# Nanobody variants against a bacterial acyl-CoA thioester hydrolase

Target sequence: MFVYEYKGVRVRYADTDQMGYVYYGNYGRFYEIGRVEALRSLGMSYREMEDSGIMMPVYDNYSRYLQPARYDDELSIKVTIPELPMARIVFEYEIRNQEGTLLNTGKTTLLFLSRTTNRPTRAPKEMIERLQGFYEPK

Starting nanobody, numbered sequentially like the target: QWQLVESGGGLVQAGGSLRLSCTASGFTISKYNNGWYRQTAGNEREWVALIFIRGSKSYADSVKGRFTISRDNAKNTVYLQMNSLKPEDTAVYYCATIRRGTGSKYSWGQGTPVTVSS

Predicted complex (target, then binder):
Amino acid sequence: MFVYEYKGVRVRYADTDQMGYVYYGNYGRFYEIGRVEALRSLGMSYREMEDSGIMMPVYDNYSRYLQPARYDDELSIKVTIPELPMARIVFEYEIRNQEGTLLNTGKTTLLFLSRTTNRPTRAPKEMIERLQGFYEPK
Amino acid sequence: QWQLVESGGGLVQAGGSLRLSCTASGFTISKYNNGWYRQTAGNEREWVALIFIRGSKSYADSVKGRFTISRDNAKNTVYLQMNSLKPEDTAVYYCATIRRGTGSKYSWGQGTPVTVSS
Repeated sequence: MFVYEYKGVRVRYADTDQMGYVYYGNYGRFYEIGRVEALRSLGMSYREMEDSGIMMPVYDNYSRYLQPARYDDELSIKVTIPELPMARIVFEYEIRNQEGTLLNTGKTTLLFLSRTTNRPTRAPKEMIERLQGFYEPK
Repeated sequence: QWQLVESGGGLVQAGGSLRLSCTASGFTISKYNNGWYRQTAGNEREWVALIFIRGSKSYADSVKGRFTISRDNAKNTVYLQMNSLKPEDTAVYYCATIRRGTGSKYSWGQGTPVTVSS
């Protein structure tokens, strides 16, 4: 399966609540950083897919908060695509601090939507071709 | 330093055959998934064939029954046997090594051109 790790996310004051902990609404932004950069590492960008007529709205998102992330922590985001996408793409996340402590896990499911018709469609052929080498046929 | 070197490309008439070779140096090719991709001018690289670490194989629909991927671990080499070639198979063919796990990525050779004439 495809796995990507994005490093160097510095927790800023703007990311934290009054206790100095990352407000858990901000984990969605960390997930987005991870999945955007994971796709970019495959040579795909959200902008290019949108320009070609494919939108990827979030269908659902799950988060599990194991330990707090704190101001000035340096986070890593491990992104896994567990299966070759078809009608949907799933991203799984693990967020760790600079000490390797697992702070957060998450899962995002996105749909593929035609920009022109606003109707569901399948994963782009280019995305499938770029991911194909990571998934053994069943 | 990891290197992949393709060879065996050239000009061939439609209906003919070619065998492409991809020799790895600096690493053991059988520890990774391997594949062949191709690219025509103005288009993105497209998948052609894959051979997985466990030996399973996968082919694009456009080449099934005509192309065969294989691996010789003693020679650290991956092959693409291309039979019944068509003008539509004209492209630059690239060998790939696919690293799985944390830091998943493709590593590419420089490519070998194949031209299939009518």

All structures and outcomes here come from computed predictions, not from measurement.

## Leucine 50 to phenylalanine

Leucine 50 to phenylalanine, set against the starting nanobody, leaves a large advantage in predicted binding with the start. Leu50, in the binder's CDR2 loop, rests against target Gln132 and Gly133. The mutant cannot be placed reliably on the target, perhaps because a rigid ring is too bulky to lie so close to this helix.

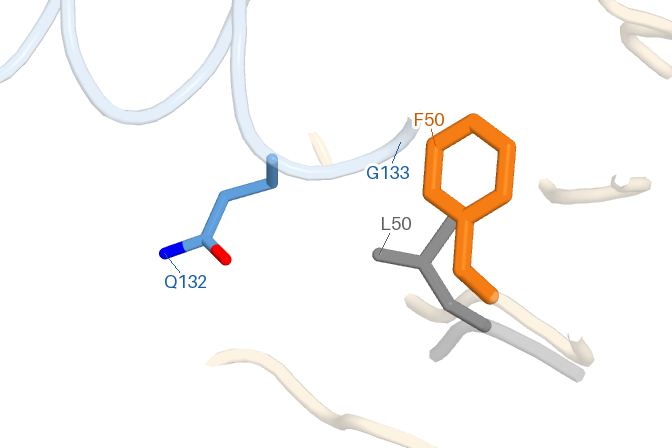
Leucine 50 to phenylalanine, with the old side chain gray, the new one orange, and target Gln132 and Gly133 blue. Throughout, dashed lines are the polar contacts of just the one model drawn; a bond that most other predictions lack is treated as absent in the text.

## Glycine 101 to isoleucine

With glycine 101 to isoleucine, predicted affinity moves downward. Gly101 in CDR3 only grazes target Met1 and Val3, yet the mutant's placement is uncertain. Glycine permits backbone shapes that branched residues resist, and the loop may need that freedom.

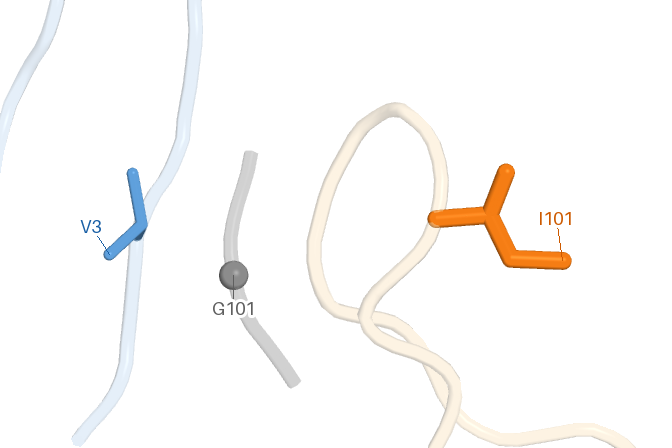
Glycine 101 to isoleucine, overlaid on the earlier pose beside target Val3.

## Phenylalanine 52 to glycine

Once phenylalanine 52 is changed to glycine, the nanobody is expected to bind far more loosely. The CDR2 ring lies against target Tyr135, Glu136 and Pro137. Glycine offers no side chain to cover this loop, which probably explains why no dependable complex emerges.

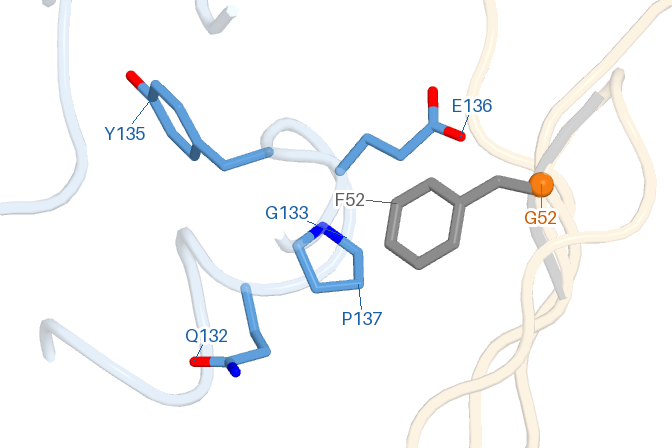
Phenylalanine 52 to glycine, overlaid on the earlier pose beside target Tyr135, Glu136 and Pro137.

## Tyrosine 106 to methionine

For tyrosine 106 to methionine, the predicted effect on binding is strongly favorable. Tyr106 in CDR3 packs against target Arg130 and Phe134 and hydrogen-bonds to the target backbone at Arg130 and Gly133. Met106 keeps only the Phe134 contact.

Elsewhere, binder Arg100 settles onto target Phe134, and binder Phe52 trades target Tyr135 for Gly133. Binder Ser56 loses its hydrogen bond to target Glu136, while binder Glu44 nears the like-charged target Glu48. A flexible, nonpolar side chain may let the whole interface seat better, outweighing the lost bonds. This mutant becomes the running best.

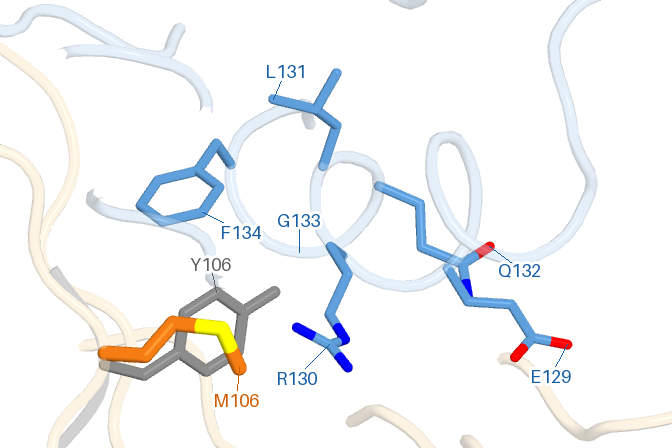
Tyrosine 106 to methionine, with target Arg130, Gly133 and Phe134.

## Arginine 100 to leucine

Within the binder, changing arginine 100 to leucine decreases predicted affinity. Both CDR3 side chains touch target Phe134, but only arginine forms a salt bridge with target Glu136. The backbone hydrogen bond between binder Gly101 and target Met1 also disappears. Binder Ser56 regains its bond to Glu136, apparently too little to compensate.

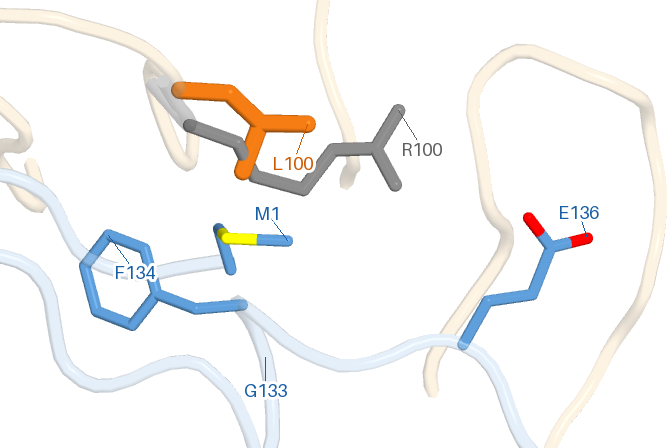
Arginine 100 to leucine, with target Met1, Phe134 and Glu136.

## Serine 56 to arginine

Serine 56 to arginine seems to matter little for predicted binding. Ser56 in CDR2 skims target Glu136 and Pro137, whereas arginine lies against Pro137 and hydrogen-bonds to the backbone of target Lys138. Binder Arg54 gains contact with Glu136, and binder Phe52 loses target Gly133. Added contacts need not bring a net gain, and the replacement is not kept.

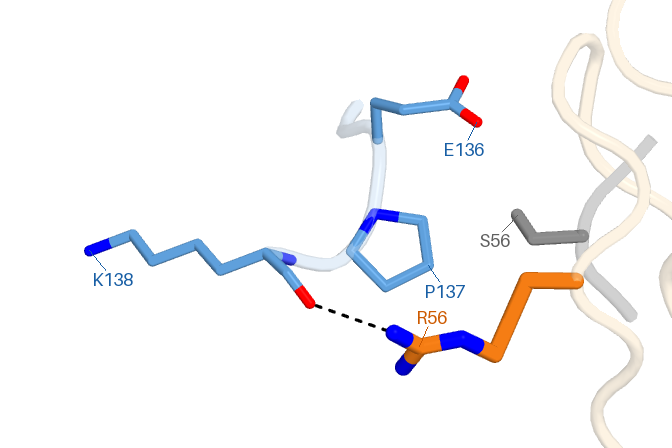
Serine 56 to arginine, with target Glu136, Pro137 and Lys138.

## Arginine 100 to isoleucine, glycine 101 to lysine, serine 104 to glutamate

Arginine 100 to isoleucine, glycine 101 to lysine and serine 104 to glutamate, compared together with the running best, leave it a large advantage in modelled binding. The mutant has no trustworthy placement.

Isoleucine cannot keep the salt bridge to target Glu136. Binder Gly101 and Ser104 pair backbone to backbone with target Met1 and Val3, respectively, and large charged side chains may disrupt that pairing. The individual effects cannot be separated.

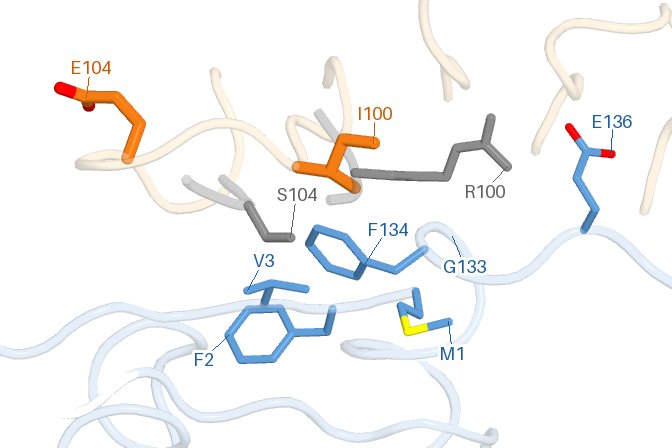
Serine 104 to glutamate and arginine 100 to isoleucine, overlaid on the earlier pose beside target Val3, Phe134 and Glu136.

## Serine 104 to methionine

With serine 104 to methionine, computed affinity moves sharply downward. Ser104 nestles against target Phe2, Val3 and Phe134, and both its backbone and its hydroxyl bond to the Val3 backbone. Methionine lacks the hydroxyl and is probably too long for this niche, despite the nonpolar surroundings. Its own contacts are uncertain.

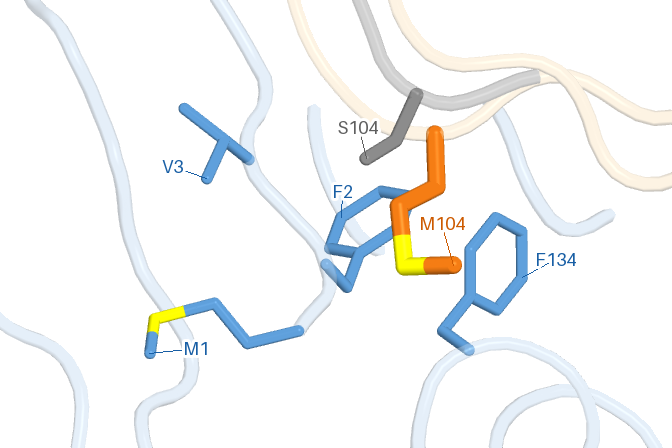
Serine 104 to methionine, overlaid on the earlier pose beside target Phe2, Val3 and Phe134.

## Leucine 50 to phenylalanine, arginine 54 to aspartate, threonine 102 to serine

Once leucine 50 to phenylalanine, arginine 54 to aspartate and threonine 102 to serine are combined, the nanobody is predicted to bind far more loosely, with no clear docking position. Arg54 in CDR2 only brushes target Glu136, as Thr102 in CDR3 does target Val3 and Lys78. Phe50 was damaging alone and may suffice to explain the loss, though the others could contribute.

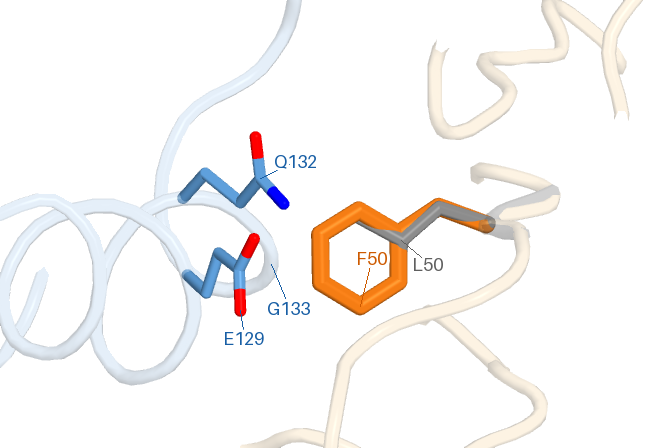
Leucine 50 to phenylalanine, overlaid on the earlier pose beside target Glu129, Gln132 and Gly133.

## Asparagine 33 to methionine

For asparagine 33 to methionine, the verdict on predicted binding is strongly unfavorable. Asn33 in CDR1 hydrogen-bonds to the backbone of target Gly133. The longer methionine side chain cannot donate such a bond, a plausible reason that the mutant finds no convincing fit.

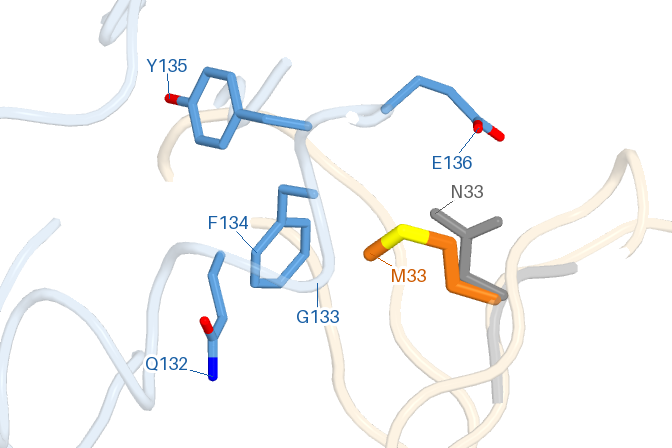
Asparagine 33 to methionine, overlaid on the earlier pose beside target Gln132 through Glu136.

## Isoleucine 53 to asparagine, serine 56 to arginine, serine 58 to threonine

Within the binder's CDR2, changing isoleucine 53 to asparagine, serine 56 to arginine and serine 58 to threonine increases predicted affinity. Position 53 stays in marginal contact with target Glu136. Arg56 rests on target Pro137 and hydrogen-bonds to the backbone there and at Lys138. Thr58 also meets Pro137, whereas serine had no steady partner, and binder framework residue Tyr37 gains a bond to the backbone of target Glu129.

Arg56 alone was neutral, so the gain appears to need at least one companion replacement. All three are carried forward with Met106 in the new running best.

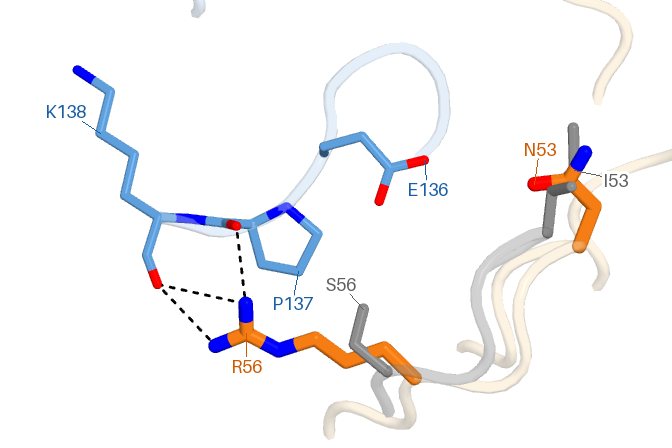
Serine 56 to arginine and isoleucine 53 to asparagine, with target Glu136, Pro137 and Lys138.

## Asparagine 33 to tyrosine, arginine 56 to serine, isoleucine 98 to asparagine

Asparagine 33 to tyrosine, arginine 56 to serine and isoleucine 98 to asparagine together seem to hurt predicted binding severely. The mutant, whose position is unresolved, gives up side chains that bond to the target backbone at Gly133, Pro137 and Lys138. It also puts a polar amide where Ile98 in CDR3 covered target Gly133 and Phe134. Any of these could contribute.

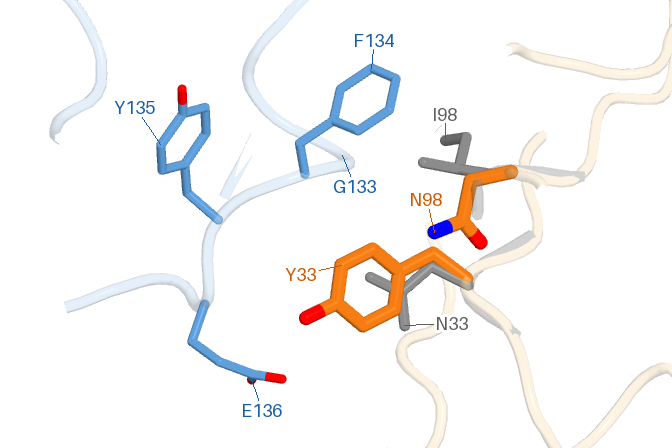
Isoleucine 98 to asparagine and asparagine 33 to tyrosine, overlaid on the earlier pose beside target Gly133 through Glu136.

## Arginine 56 to glycine, lysine 105 to proline, methionine 106 to tyrosine

When arginine 56 to glycine, lysine 105 to proline and methionine 106 to tyrosine are weighed against the running best, predicted binding heavily favors the running best. There, Met106 touches target Leu42, Arg130 and Phe134, while binder Lys105 scarcely reaches Phe134.

The mutant yields no reliable complex. Restoring tyrosine reverses an earlier gain, but glycine also removes the Arg56 contacts and proline may distort CDR3, so the cause may be shared.

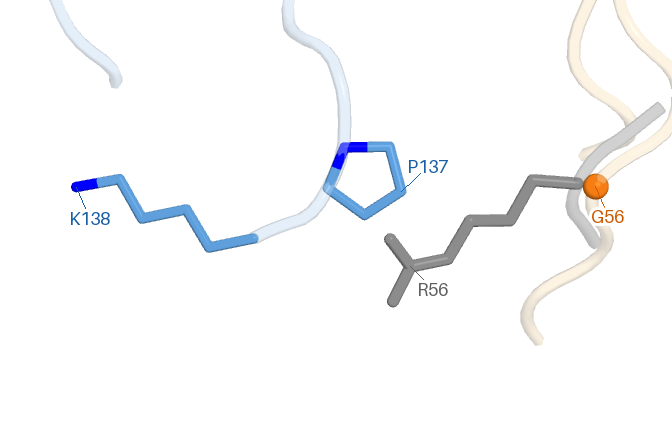
Arginine 56 to glycine, overlaid on the earlier pose beside target Pro137 and Lys138.

## Asparagine 33 to serine, threonine 102 to valine, glycine 103 to isoleucine

Under asparagine 33 to serine, threonine 102 to valine and glycine 103 to isoleucine, expected affinity falls steeply. The shorter Ser33 loses the hydrogen bond to target Gly133. In CDR3, Val102 remains at the fringe of target Val3 and Lys78, and Ile103 extends glycine's faint contact with Val3 to target Tyr4 and Glu5.

Binder Tyr37 and Trp47 also lose their hydrogen bonds to target Glu129. The lost bonds plausibly outweigh any relief as binder Glu44 parts from the like-charged target Glu126, but no single replacement can be blamed.

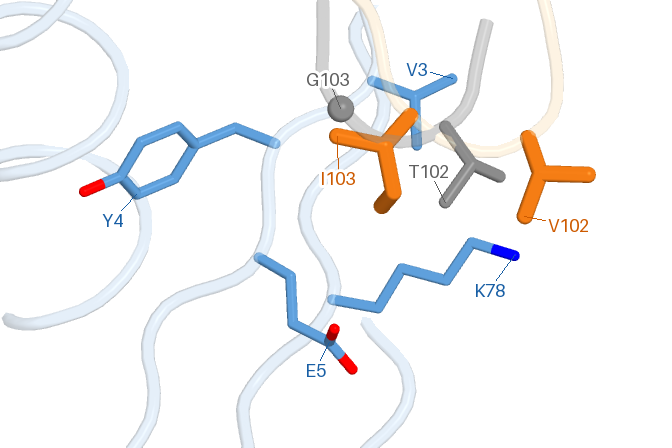
Glycine 103 to isoleucine and threonine 102 to valine, with target Val3, Tyr4, Glu5 and Lys78.

## Leucine 50 to phenylalanine, arginine 56 to glycine, threonine 102 to serine

Once leucine 50 to phenylalanine, arginine 56 to glycine and threonine 102 to serine are introduced, modelled binding is far looser and the mutant's orientation is uncertain. Binder Thr102 makes little contact, so the likelier causes are renewed crowding at target Gln132 and Gly133 and a lost hold on target Pro137 and Lys138.

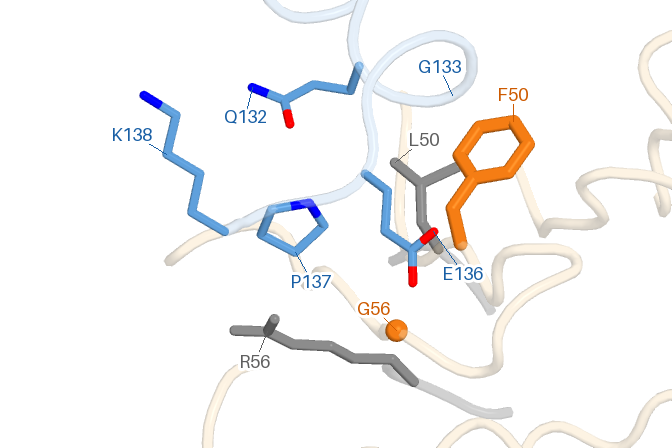
Leucine 50 to phenylalanine and arginine 56 to glycine, with target Gln132, Gly133, Pro137 and Lys138.

## The best design and what the predictions favor

The best design carries isoleucine 53 to asparagine, serine 56 to arginine, serine 58 to threonine and tyrosine 106 to methionine. Its interface is confidently modelled, and its predicted binding is far better than that of the start.

Final sequence: QWQLVESGGGLVQAGGSLRLSCTASGFTISKYNNGWYRQTAGNEREWVALIFNRGRKTYADSVKGRFTISRDNAKNTVYLQMNSLKPEDTAVYYCATIRRGTGSKMSWGQGTPVTVSS

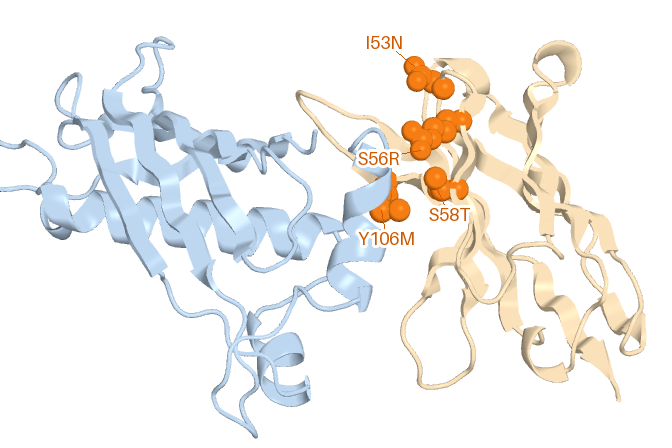
The final complex, with the target pale blue, the binder pale orange and side chains that differ from the start as orange spheres.

The predictions favor a binder that covers the target's C-terminal helix and tail while pairing with the backbone of its N-terminus. Nonpolar binder residues supply the central packing: Leu50, Ile98 and a flexible Met106 around target Gln132 to Phe134, and aromatic Phe52 against target Glu136 and Pro137.

Polar contacts complete the fit. Binder Asn33 offers an amide to the backbone of target Gly133, and binder Arg100 a positive charge to target Glu136. Framework residues Tyr37 and Trp47 bond to target Glu129, and framework Glu44 pairs with target Arg130, though these positions were not varied. Binder Asn53, Arg56 and Thr58 are favored as a set beside the tail.

Where CDR3 meets target Met1 and Val3, the predictions prefer the small Gly101 and Ser104. They argue against added bulk there, an aromatic ring at binder position 50 or 106, and removal of the ring at 52, the amide at 33 or the charge at 100.